The target is an acyl-CoA thioesterase from Micrococcus.

Target sequence: MSAQAFECTIPVRWSDQDANGHVNNARVVTLLEELRIAAYLDWLDSTPDAGLPRVVRSLSVDFRRPVHHRRALTGRLWISRIGTSSFVVEHLLLQDGAPAVAAEATVVQLEPDHSRARPLEAELRGILEAAHRPGITAAAAAEDETAPTA

Starting binder sequence: SALANIEKILKKNKPEVTIKIMMRRAKSAVRHGDENRLFALLYMKEAAKKLPKEFHGDIRKTLEEFVRQLREKLGELSPEVEKMIKEVEEALQ

All structures and outcomes here are computed predictions, and nothing has been measured in the lab.

## Trial 1: V17T+R24K+K27L

On binder helix 2, V17 rests against target A122 and K27 forms a salt bridge with target D45. R24 bridges target D45 and E123, hydrogen-bonds to the L44 backbone and touches I127. The mutations are predicted to destabilize the complex and are dropped. T17 only grazes A122, K24 keeps the E123 bridge but loses D45, and L27 finds no steady partner. Leaving that target carboxylate without either positive charge is the likely cost.

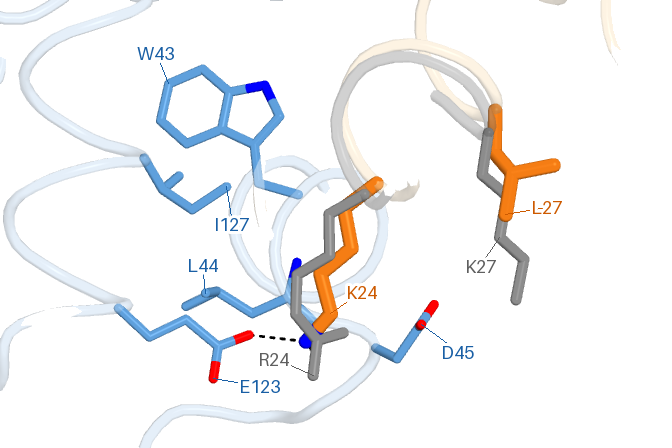
R24K and K27L near target L44, D45 and E123, with old side chains gray, new ones orange and target residues blue. Each close-up shows one of several predicted models, with close polar atoms joined by dashes; only those that persist from model to model count as bonds in the text.

## Trial 2: K12E+V17T

K12, on binder helix 1, just brushes target E129, while V17 contacts target A122. This pair is predicted to stabilize the complex, making it the best design so far. E12 has no lasting target contact, and T17, similar in shape to valine, still meets A122. The contacts do not explain the gain.

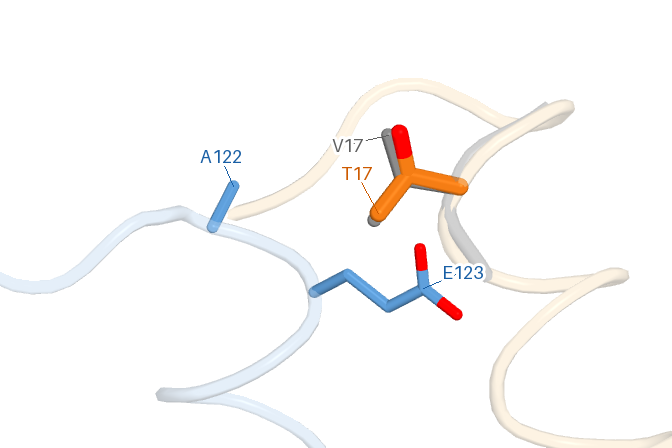
V17T beside target A122 and E123.

## Trial 3: I9N+R24W

Binder I9, on helix 1, lies against target G126, E129 and A130, and R24 holds target L44, E123 and I127. The change is predicted to destabilize the complex severely, leaving no reliable binding arrangement. Asparagine may be too polar for the small G126 and A130 surface, and bulky tryptophan cannot form a salt bridge.

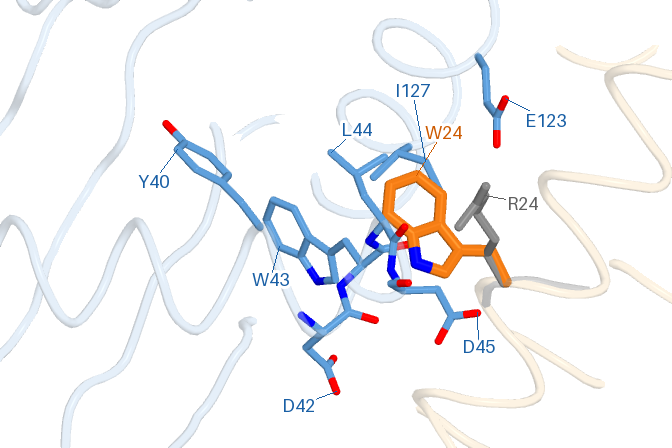
R24W overlaid on the earlier pose, near target L44, D45, E123 and I127.

## Trial 4: I9Y+K27R

Binder I9 covers target G126, E129 and A130, and K27 pairs with target D45. Strong destabilization is predicted, and the binder cannot be placed with confidence. Since arginine preserves the charge at 27, the likelier cause is a tyrosine too large to sit between the helices.

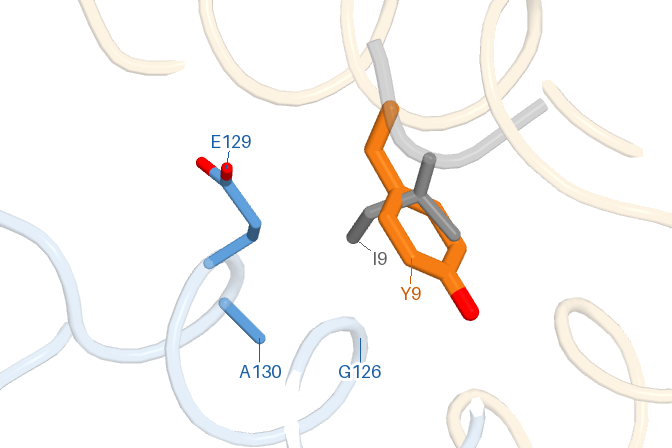
I9Y facing target G126, E129 and A130.

## Trial 5: T17V+I21V+M23Q

Along binder helix 2, T17 touches target A122, I21 touches target E123 and G126, and M23 has no steady target contact. Together the mutations are predicted to stabilize the complex, and all are carried forward. V17 stays on A122, V21 contacts G126 and I127, and Q23 remains off the interface. Binder N36 gains a hydrogen bond to target Q4. The shorter V21 may let the helix settle better, but no mutation is tested alone.

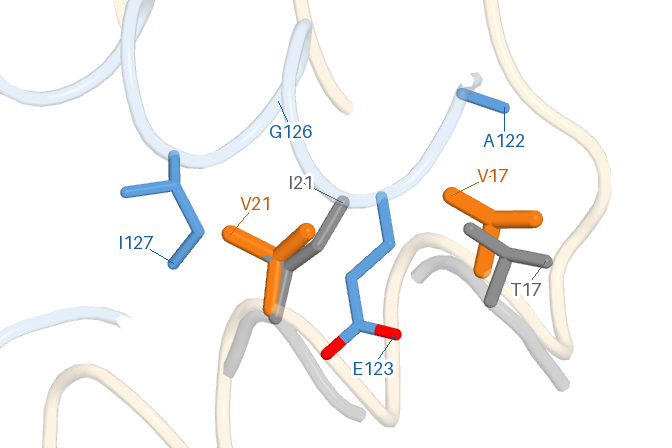
I21V and T17V along target A122, E123, G126 and I127.

## Trial 6: R24A+H32Y

Binder R24 contacts target L44, E123 and I127. H32, in the loop after helix 2, leans on target F6 and hydrogen-bonds to target D42. The pair is predicted to destabilize the complex greatly, and no dependable pose emerges. Alanine removes both charge and reach, while tyrosine may be too long to reproduce the histidine's bond.

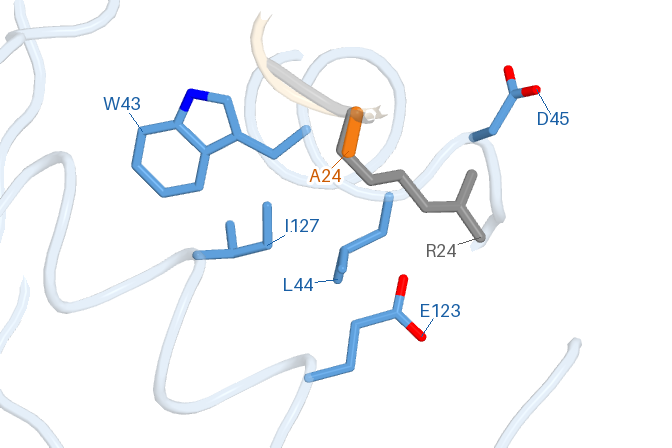
R24A overlaid on the earlier pose, near target L44, E123 and I127.

## Trial 7: R31Q+F39L

R31, late in binder helix 2, engages target D42 through a salt bridge and a backbone hydrogen bond. F39, on helix 3, rests on target Q4 and A130. The prediction is a heavily destabilized complex with an uncertain pose. Losing the charge, the broad aromatic face or both could account for it.

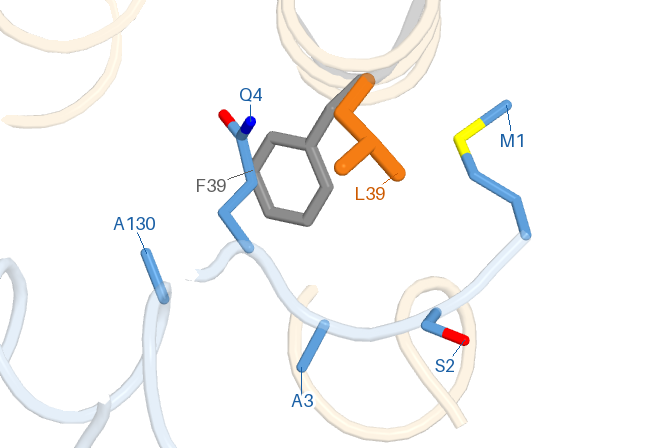
F39L overlaid on the earlier pose, near target A3, Q4 and A130.

## Trial 8: K27G+E35I

Binder K27 bridges to target D45, while E35, on helix 3, only skims target S2 and Q4. These mutations are predicted to destabilize the complex sharply, and the binder's position is unresolved. Glycine removes the salt bridge and tends to loosen helices, and isoleucine offers its polar neighbors no side-chain hydrogen bond.

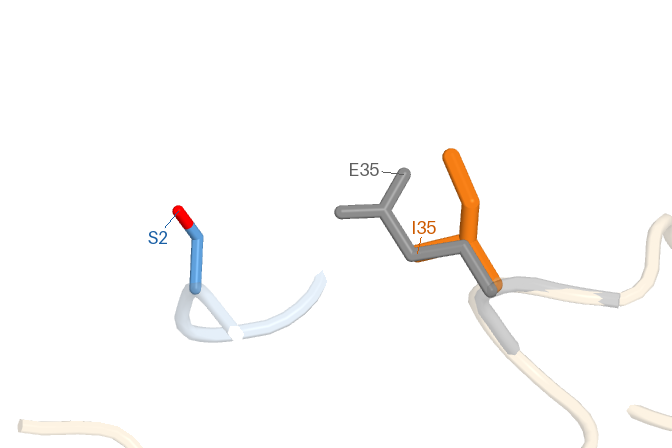
E35I overlaid on the earlier pose, beside target S2.

## Trial 9: R25L+S28P+N36D

Binder R25 and N36 both hydrogen-bond to target Q4, R25 also touches target A130, and S28 hydrogen-bonds to target D42. A large destabilization is predicted, with no trustworthy pose. Proline is a natural suspect because it removes the hydroxyl and disrupts helix 2, though the other mutations may contribute.

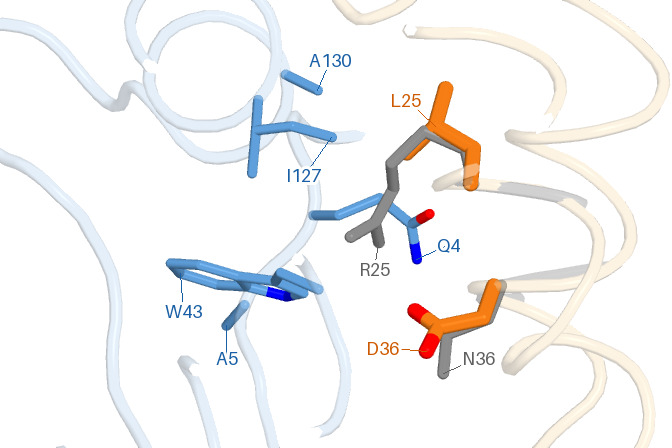
N36D and R25L overlaid on the earlier pose, near target Q4, A5 and A130.

## Trial 10: R25I+L38A

Binder R25 reaches target Q4 and A130, and L38, on helix 3, touches target M1. The pair is predicted to stabilize the complex substantially and becomes the best design so far. I25 fits against Q4 and A130, and A38 still meets M1. Binder N36 gains a hydrogen bond to the target A5 backbone and F39 reaches target A3, although K8 loses its salt bridge with target E129. The smaller side chains may let the target's N-terminal segment nestle closer, but their shares cannot be separated.

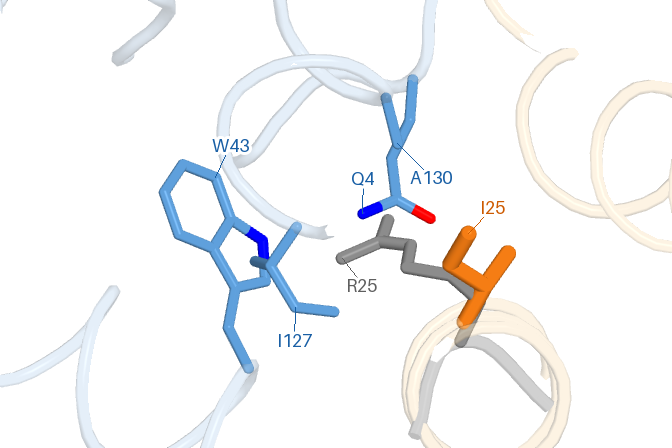
R25I among target Q4, W43, I127 and A130.

## Trial 11: E35H+A38W+F39H

On binder helix 3, E35 hydrogen-bonds to target S2, A38 touches target M1, and F39 spans target A3, Q4 and A130. The complex is predicted to be destabilized. H35 bonds to the S2 backbone and touches target A150, but H39 retains only Q4. W38 contacts M1 while binder L42 and M84 lose it, suggesting that the large ring displaces the methionine.

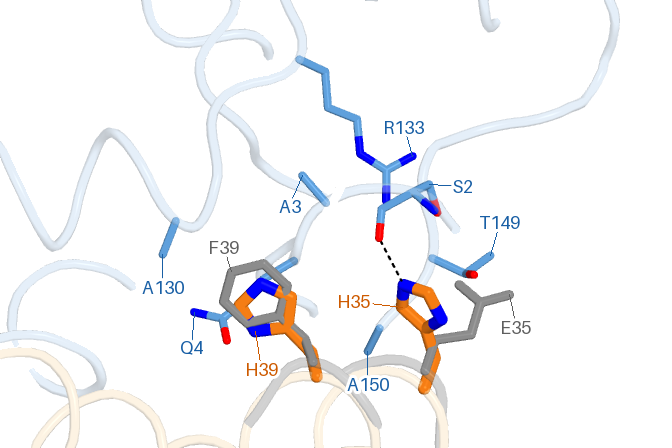
F39H and E35H near target S2, A3, Q4, A130 and A150.

## Trial 12: A2L+I25L

A2, at the start of binder helix 1, touches target M1 and shares a backbone hydrogen bond with it. I25 contacts target Q4 and A130. These mutations are predicted to destabilize the complex. L2 loses M1 and only grazes target A3, L25 trades Q4 for target I127, and binder A38 and F39 lose M1 and A3 respectively. Binder K8 regains its bridge to target E129, which apparently does not offset the looser hold on the N-terminus.

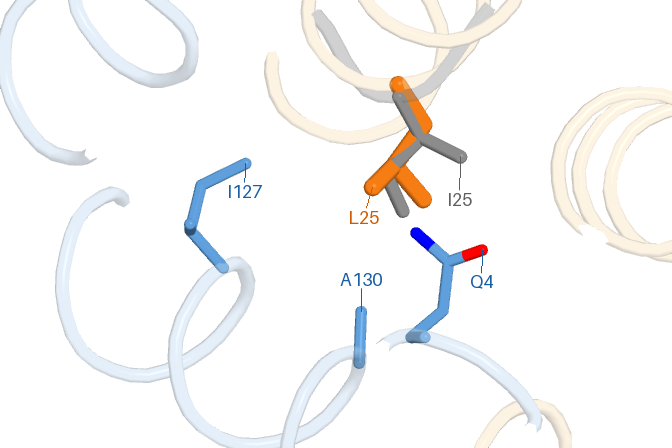
I25L among target Q4, I127 and A130.

## Trial 13: K8H+H32R

K8, on binder helix 1, lies against target E129. H32 touches target F6 and E7 and hydrogen-bonds to target D42. The prediction is that the pair destabilizes the complex. H8 adds a hydrogen bond to E129, but R32 keeps only F6. Binder I25 loses target Q4 and A130, and N36 loses its bond to target A5. Histidine's compact ring probably suits this spot better than a long, flexible chain.

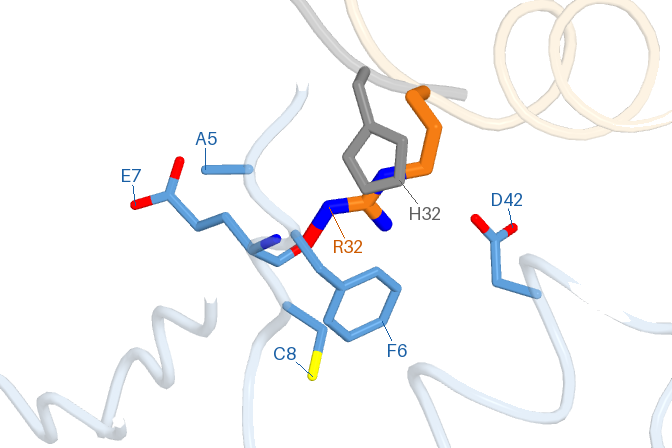
H32R near target F6, E7 and D42.

## Trial 14: I9T+R24H

Binder I9 covers target G126, E129 and A130, while R24 bridges target D45 and E123 and bonds to the L44 backbone. The change is predicted to destabilize the complex markedly. T9 hydrogen-bonds to E129 but gives up the nonpolar packing. H24 bonds to target E123 and the W43 backbone, yet forms neither salt bridge. The new hydrogen bonds seem a poor exchange for buried surface and paired charges.

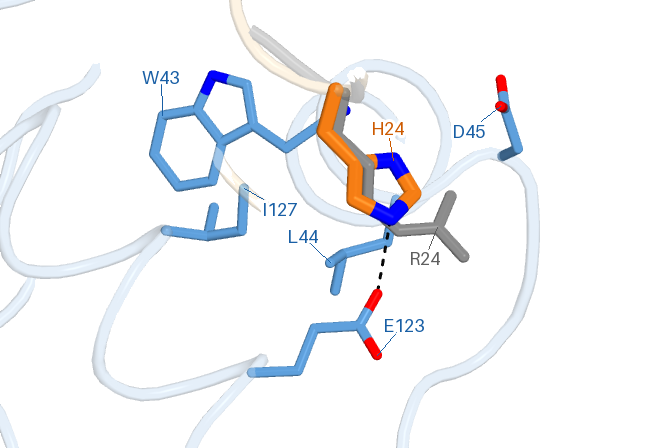
R24H near target W43, L44, D45 and E123.

## Trial 15: S28D+E35F

Binder S28 hydrogen-bonds to target D42, and E35 to target S2. Predicted destabilization is large, and no convincing pose is found. Aspartate would probably repel D42, and the phenylalanine ring cannot replace the bond to S2.

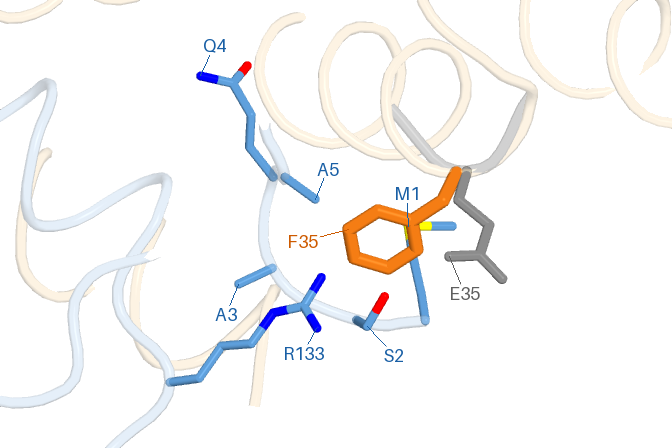
E35F overlaid on the earlier pose, near target S2, A3 and Q4.

## The final design

The overall best comes from trial 10 and carries K12E+I21V+M23Q+R25I+L38A. Its modelled interface is confident, and the complex is predicted to be much more stable than at the start.

Final binder sequence: SALANIEKILKENKPEVTIKVMQRIAKSAVRHGDENRAFALLYMKEAAKKLPKEFHGDIRKTLEEFVRQLREKLGELSPEVEKMIKEVEEALQ

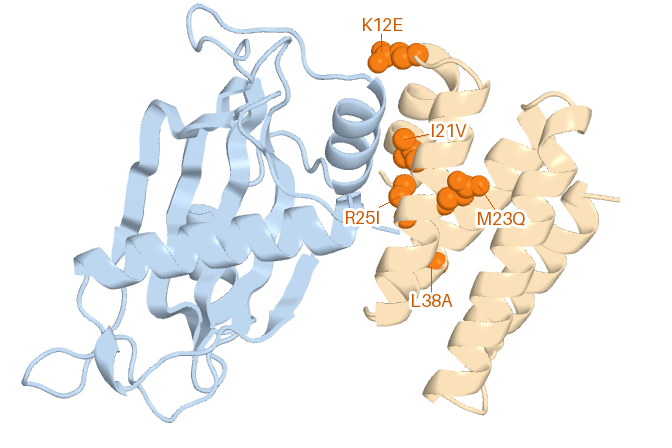
The final complex, with the target pale blue, the binder pale orange and side chains that differ from the start as orange spheres.

## What the predictions favor

Mutations were always combined, so these preferences are inferred. Against target D42, D45 and E123, the predictions favor positive binder side chains at R24, K27 and R31, with compact hydrogen-bonding groups at S28 and H32. Every variant replacing R24 fares worse, even with lysine.

The target helix spanning A122 to A130 appears to suit branched nonpolar residues of modest size: binder I9, V21 and I25. Position 17 accepts valine or threonine. Along the target's N-terminal segment, the predictions favor small binder residues at A2 and A38, polar partners at E35 and N36, and phenylalanine at 39.

They argue against polar or bulky residues at binder position 9, a negative charge facing target D42, glycine or proline within helix 2, and large side chains crowding target M1.